# Nanobody mutations against a winged helix-turn-helix regulator

This site asks a binder to cover nonpolar helix surfaces while also accommodating the acidic, basic and hydroxyl-bearing side chains around them. It belongs to a winged helix-turn-helix transcriptional regulator from Thermomonosporaceae, and the sequence may be one domain of that protein. All structures and effects here are computed, and none is confirmed by experiment.

Target: MMVELDGEAPLRVQLADLVAARIADGTYPPRTAIPSGAELAAECDVSPRTATEAVKILKARGLVRGVPGKAVIVKADALDVLESTAPEAG

Starting nanobody (VHH): QVQLVESGGGLVQPGGSLRLSCAASGFTLSTYNVGWFRQDPGKEREFVAALKVIGGTTAYADSVKGRFTISRDNAKNTLYLQMNNPKPEDTAVYYCARIAPGTATLTEGSADYWGQGTQVTVSS

Co-folded model of the target and the binder:
């Protein structure tokens, strides 16, 4: 049994896993902003609420942090966090 | 490093079928918008089909709707184009492309990585 990014998981989890994969492959480097929830929603054809929930998941996983009034930033140690967890756990 | 490698091209007769494959490496295929484009010599690449990341939404050029089907195998990290009932005007080099993150458009200018292409020739 494997959990991968596919249509069986809730959309918020799929979007969180998508962003995590982009952090892991260097598309969103540590200490840089990820796209806004609105931008993620538009790119991925999901609701703004789904994008908001996905960001909450990413924060809970220790991959990003919000800066009030600014943006959601990839944490400096995000790649270490991803390496220390199994890819299937995301 | 990101790499896209097409295969499965060749000669096909009208009314037949052919399946193109695009093996991706360096990224997880299911986390990017991806698609197929095609090109005649001396012309710009034209959109054929795309598969969107979440929800599995597909888009097709009008000229191929109902005949071509795009799909993905996540376990193999491979994108497919099933070409049914091909016509001579479908003759082209077919390219697999990754659409740049952050864009919702599905044009040649939106792609950030391309494969080398595979030739499909539909006999007249």
């Amino acid at each position: 049994m494997m959990v991968e990014l596919d249509g069986e998981a809730p959309l918020r989890v799929q979007l969180a896993d998508l962003v995590a994969a982009r952090i892991a492959d260097g598309t969103y480097p540590p200490r840089t902003a990820i796209p806004s929830g609105a931008e993620l929603a538009a790119e991925c054809d999901v609701s703004p609420r789904t994008a908001t929930e996905a960001v909450k998941i990413l924060k809970a996983r220790g991959l990003v942090r919000g800066v009030p009034g600014k943006a959601v930033i990839v944490k400096a140690d995000a790649l270490d966090v991803l390496e220390s967890t199994a890819p299937e756990a995301g | 490093q990101v790499q896209l490698v097409e295969s499965g091209g060749g000669l096909v007769q009208p009314g037949g079928s052919l399946r193109l494959s695009c093996a991706a490496s360096g990224f997880t295929l299911s986390t990017y918008n991806v698609g197929w484009f095609r090109q005649d010599p001396g012309k710009e690449r034209e959109f054929v089909a795309a598969l969107k990341v979440i929800g599995g939404t597909t888009a097709y050029a009008d000229s191929v709707k109902g005949r071509f089907t795009i799909s993905r195998d996540n376990a193999k990290n491979t994108l497919y184009l099933q070409m049914n009932n091909p016509k001579p005007e479908d003759t082209a080099v077919y390219y697999c492309a990754r659409i740049a993150p952050g864009t919702a458009t599905l044009t040649e200018g939106s792609a950030d990585y391309w494969g080398q292409g595979t030739q499909v020739t539909v006999s007249s």

Numbering is sequential along each chain and follows no antibody scheme. Every mutation is in the nanobody and is made on the current lead, the best design up to that point.

## I54W

Ile54 in CDR2 packs against the target's Gln14, Leu15, Leu18, Cys44 and Val46. Compared with the current lead, I54W is predicted to bind more weakly and is dropped. It has no reliable pose, but the indole may be too bulky for this largely nonpolar patch.

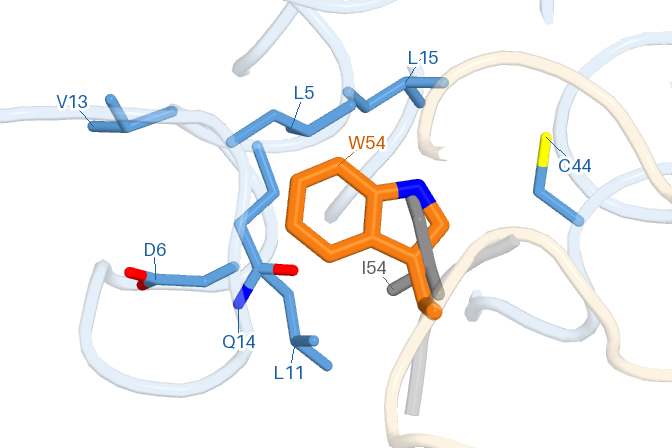
I54W laid onto the lead's pose near target Gln14, Leu15 and Cys44, with the old side chain gray, the new one orange and the target blue. Here and below, any dashes link polar atoms that lie close in one sampled model; the text goes by what most predictions agree on, which may be fewer bonds.

## Y32L+I54V

Tyr32 in CDR1 lies against target Arg22 and hydrogen-bonds to target Asp25 and Thr27, while Ile54 occupies the nonpolar patch. In the model, the pair greatly impairs binding and is discarded. The pose is uncertain. Leucine lacks the hydroxyl and valine offers less packing surface, so either could be responsible.

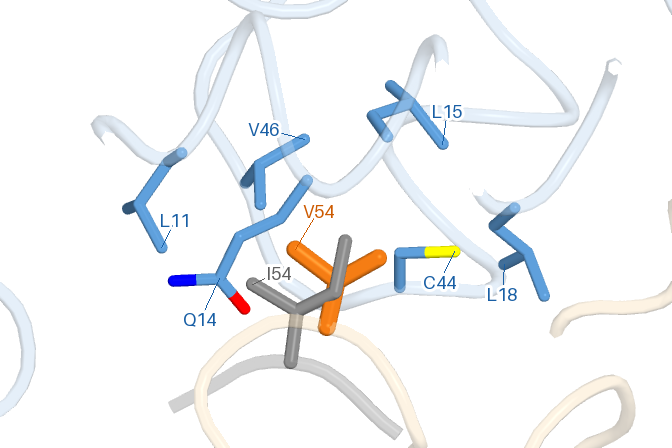
I54V near target Gln14, Leu15, Leu18, Cys44 and Val46.

## N33D

Asn33 in CDR1 only brushes target Glu43. Against the current lead, N33D loses heavily on predicted affinity and is not kept. No dependable pose emerges, though repulsion between the new carboxylate and Glu43 is a plausible cause.

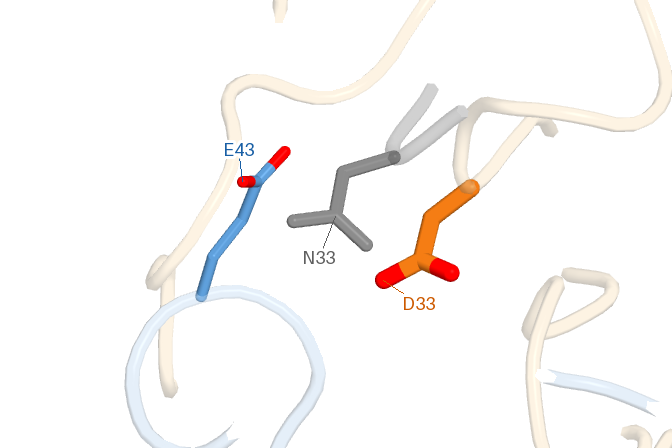
N33D beside target Glu43.

## G109D

Gly109 in CDR3 has no lasting contact with the target. After G109D, the binder is expected to hold on about as tightly as the current lead, which stays. Asp109 also makes no stable contact, probably explaining why this charge is tolerated. Elsewhere, binder Asn33 gains a hydrogen bond to the backbone of target Glu43.

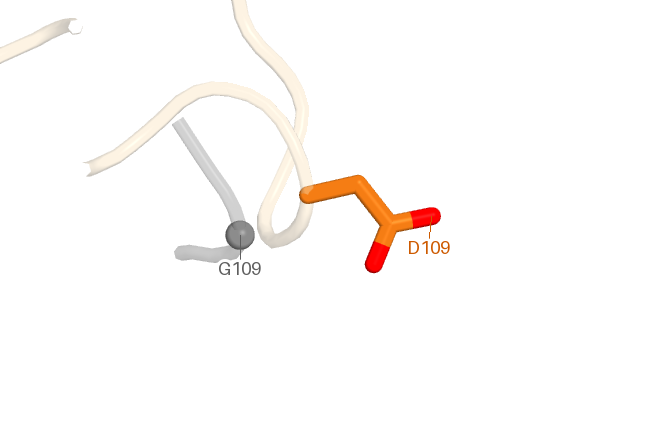
G109D, with no target residue close enough to draw.

## K52L+I54T

In CDR2, Lys52 forms a salt bridge with target Asp45, and Ile54 packs around target Leu18. The computed effect of the pair is strongly unfavorable, and it is dropped. The mutant cannot be placed with confidence. Losing the charge or putting a hydroxyl on the nonpolar patch could each hurt.

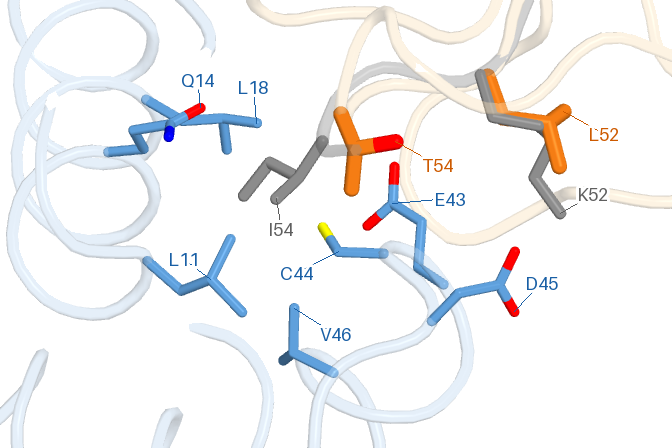
K52L+I54T laid onto the lead's pose near target Leu18, Cys44, Asp45 and Val46.

## K52Y+P101H

Lys52 pairs with target Asp45, and Pro101 in CDR3 rests on target Thr27. This mutant is predicted to be much weaker than the current lead and is set aside. Its pose is unresolved. It gives up both a positive charge and a ring that constrains CDR3, and their effects cannot be separated.

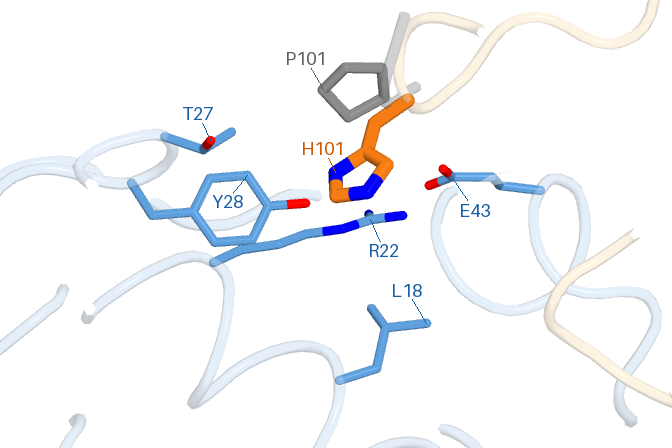
P101H laid onto the lead's pose near target Arg22, Thr27 and Tyr28.

## G55R

Gly55 in CDR2 makes no consistent target contact. As modeled, G55R enhances binding and becomes the current lead. Arg55 packs against target Asp45 and hydrogen-bonds to its backbone. Binder Lys52 also gains packing on Asp45, and binder Asn33 bonds to the backbone of target Glu43, while binder Ile54 loses target Leu15. A side chain here may help by covering the target's loop or steadying CDR2.

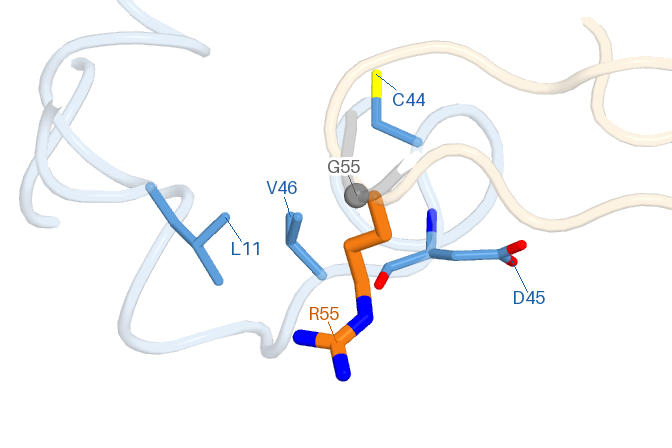
G55R near target Cys44, Asp45 and Val46.

## R55V

The new Arg55 touches target Asp45 through packing and a backbone hydrogen bond. R55V ties with the current lead on predicted affinity, so arginine stays. Val55 merely grazes the target's Cys44, Asp45 and Val46. The earlier gain therefore seems to depend more on replacing glycine than on arginine's charge or hydrogen bond.

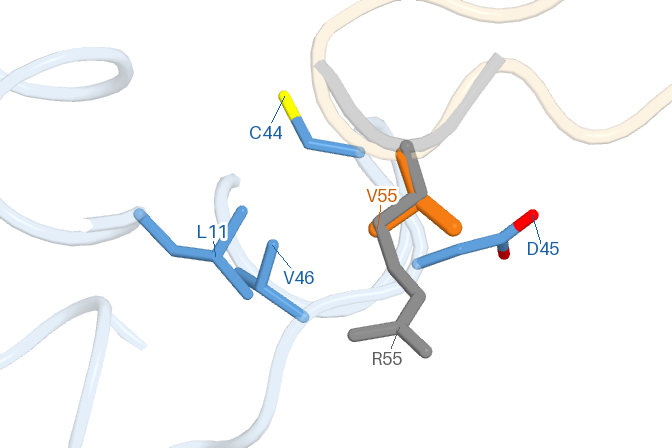
R55V near target Cys44, Asp45 and Val46.

## S30R

Ser30 in CDR1 lightly touches target Leu5. After S30R, the binder is predicted to hold the target more tightly, and this mutant becomes the current lead. Arg30 makes no persistent contact, and binder Lys52 and Arg55 lose their packing on target Asp45. The contacts do not explain the gain, although longer-range attraction to the target's acidic residues is possible.

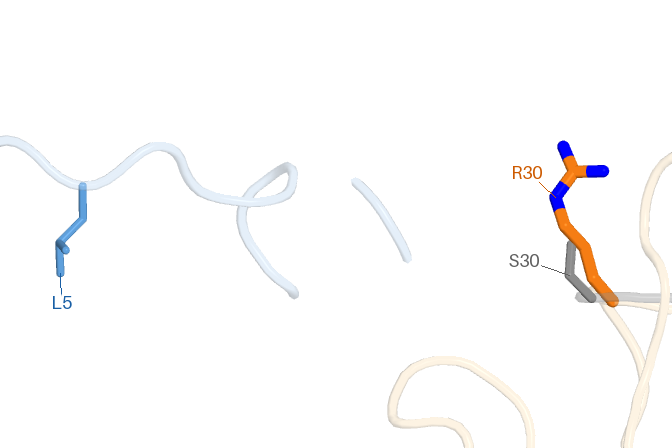
S30R near target Leu5.

## V53P

Val53 in CDR2 packs against the target's Leu18 and Cys44. The modeled effect of V53P is very unfavorable, and valine stays. There is no trustworthy pose. Proline removes a backbone NH and restricts backbone rotation, which may distort the loop that also carries Ile54.

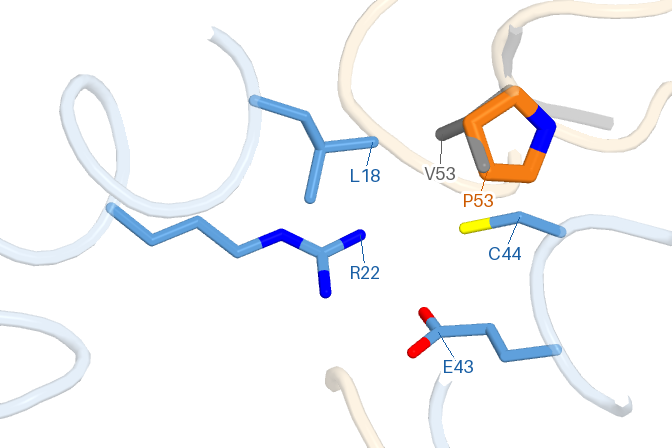
V53P near target Leu18 and Cys44.

## R98K

Arg98 in CDR3 makes only glancing contact with target Thr27. R98K and the current lead are equivalent in predicted binding, so the lead is unchanged. Lys98 has no regular target contact, and binder Ile54 picks up packing on target Val46. Another flexible, positive side chain apparently serves as well.

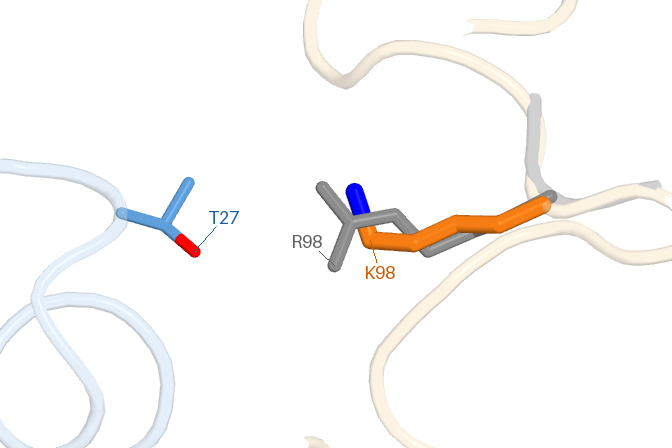
R98K near target Thr27.

## R98Y

The same Arg98, at the edge of target Thr27, now becomes tyrosine. In the model, R98Y sharply impairs binding and is discarded. Tyr98 makes no stable target contact, but neither does the tolerated lysine, so contacts cannot explain the loss. Charge or flexibility may matter at the base of CDR3.

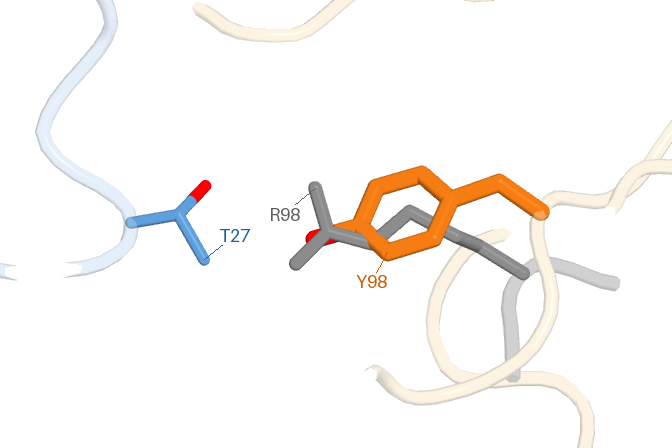
R98Y near target Thr27.

## G102E

Gly102 in CDR3 hydrogen-bonds through its backbone to target Glu43. Against the current lead, G102E loses on computed affinity and is dropped. Glu102 only skims Glu43, the hydrogen bond is gone, and binder Pro101 leaves target Thr27. Charge repulsion or the loss of glycine's backbone freedom may shift the loop.

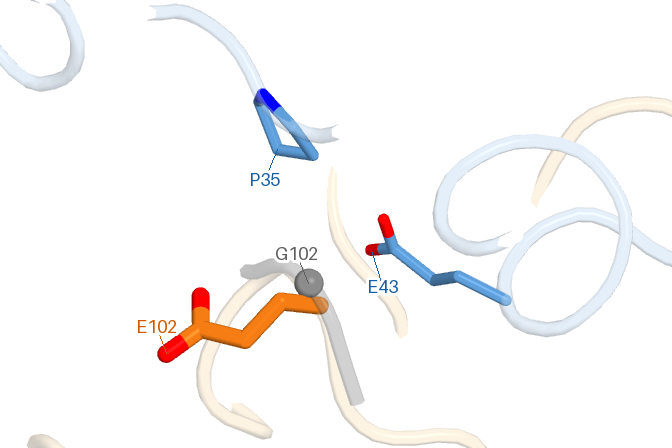
G102E near target Pro35 and Glu43.

## V53P+G109S

Val53 sits on the target's Leu18 and Cys44, whereas Gly109 has no lasting contact. With both mutations, the binder is expected to hold on far more loosely than the current lead, and neither is kept. The pose is again uncertain. V53P alone causes a large predicted loss, so proline is the likely cause.

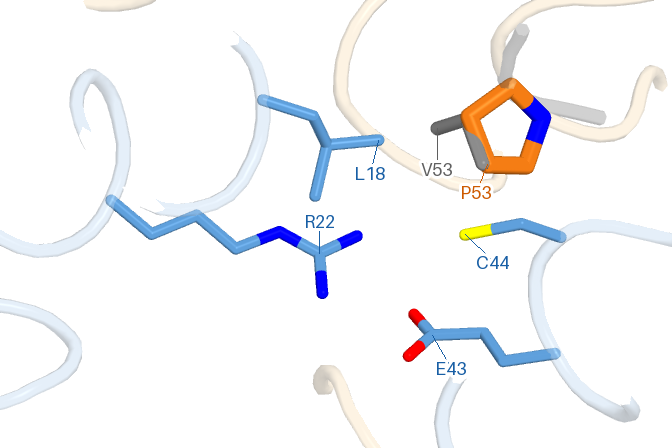
V53P from the double mutant, near target Leu18 and Cys44.

## R98W

Tryptophan replaces Arg98, which just reaches target Thr27. The predicted effect of R98W is strongly unfavorable, and arginine stays. Trp98 finds no consistent target contact. As with tyrosine, the cause may be indirect, with a neutral aromatic ring supporting CDR3 less well than a flexible cation.

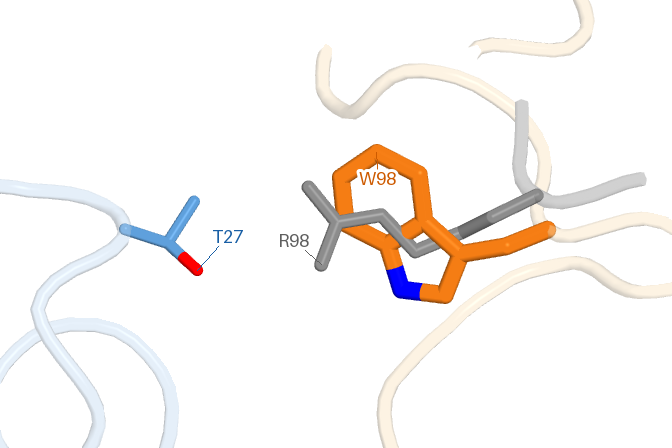
R98W near target Thr27.

## A104L+L106F

In CDR3, Ala104 packs on target Ala42, and Leu106 makes no persistent contact. The double mutant is predicted to bind more strongly and becomes the current lead. Leu104 packs on both Ala42 and Glu43 of the target, while Phe106 still has no stable contact. Wider coverage of this helix end is a plausible reason, but neither mutation is tested alone, and Phe106 could help shape the loop.

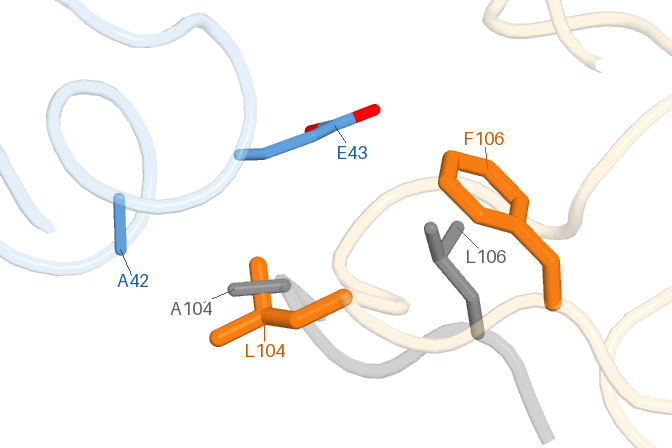
A104L+L106F with target Ala42 and Glu43.

## I54L

In the current lead, Ile54 packs against the target's Gln14, Leu15, Leu18 and Val46. As modeled, I54L severely impairs binding and is not kept. Leu54 retains Gln14, Leu15 and Leu18 but trades Val46 for Cys44. That modest change hardly explains so large a loss. The two side chains are isomers, so the position of the branch probably matters.

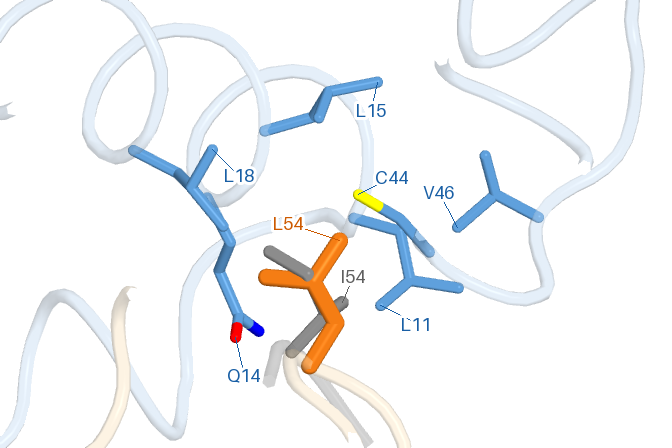
I54L near target Gln14, Leu15, Leu18, Cys44 and Val46.

## T31V

Thr31 in CDR1 packs on the target's Leu18 and Ala21, and its backbone hydrogen-bonds to target Arg22. T31V ties with the current lead on predicted affinity, so threonine stays. Val31 keeps all these contacts. The hydroxyl seems dispensable, since valine has a similar shape and the hydrogen bond uses the backbone.

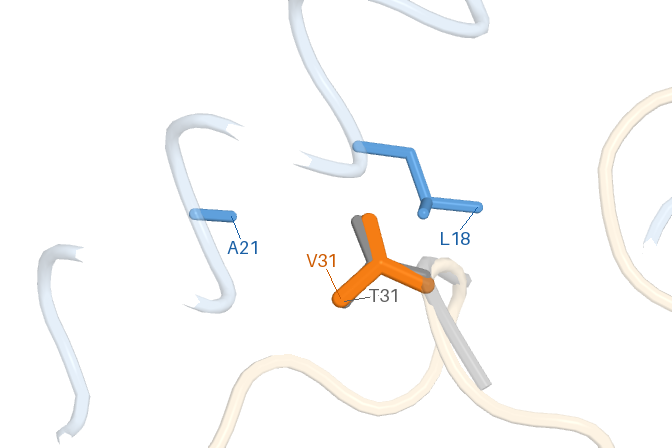
T31V against target Leu18 and Ala21.

## V53P

Proline replaces Val53 in the updated lead, where valine still contacts the target's Leu18 and Cys44. After V53P, the binder is predicted to hold on much more loosely, and the lead stands. Pro53 keeps both contacts, binder Thr57 gains a hydrogen bond to target Asp45, and binder Thr31 loses target Ala21. With local packing preserved, a backbone constraint remains the likelier explanation.

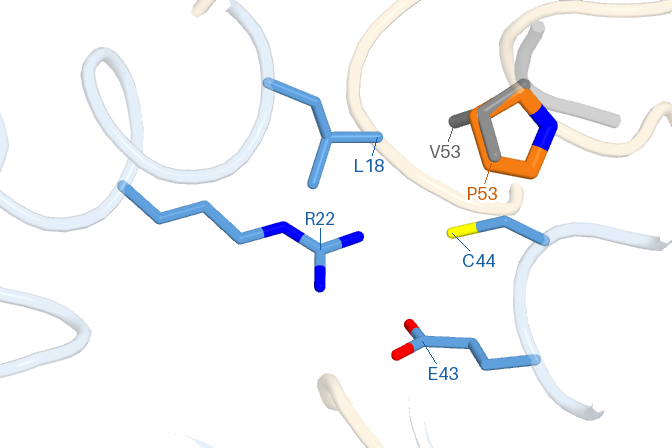
V53P in the updated lead, near target Leu18 and Cys44.

## The final design

The best design carries S30R+G55R+A104L+L106F. It has a confidently modeled interface and is predicted to bind far more strongly than the starting nanobody.

Final sequence: QVQLVESGGGLVQPGGSLRLSCAASGFTLRTYNVGWFRQDPGKEREFVAALKVIRGTTAYADSVKGRFTISRDNAKNTLYLQMNNPKPEDTAVYYCARIAPGTLTFTEGSADYWGQGTQVTVSS

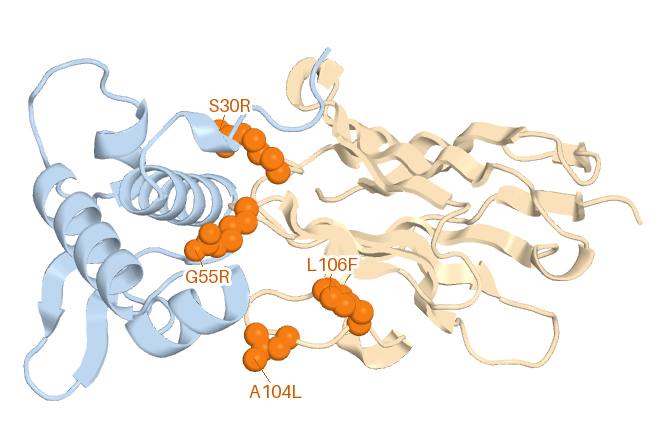
The final complex, with the target pale blue, the binder pale orange and the side chains that differ from the start as orange spheres.

## What this target wants

The predictions favor branched aliphatic side chains on the patch around target Leu18. Binder Val53 covers Leu18 and Cys44, and binder Ile54 covers Gln14, Leu15, Leu18 and Val46. Shape appears to count, since even leucine is a poor substitute at 54. In CDR1, position 31 accepts threonine or valine, while Tyr32 supplies packing on target Arg22 and Thr27 and hydrogen bonds to target Asp25 and Thr27.

In CDR3, the favored design keeps Pro101 on target Thr27 and Gly102 bonded to target Glu43. Its Leu104 covers target Ala42 and Glu43, with Phe106 as an untested partner in the gain. Arginine or valine is preferred to glycine at binder position 55, beside target Asp45. Arg30 and a flexible cation at 98 are also favored, for reasons the contacts leave open. Binder Lys52 is changed only in double mutants and its salt bridge is absent from the final interface, so its importance is unsettled.

The predictions argue against proline at binder position 53, tryptophan or leucine at 54, tyrosine or tryptophan at 98, and acidic side chains at 33 or 102, both of which lie next to target Glu43.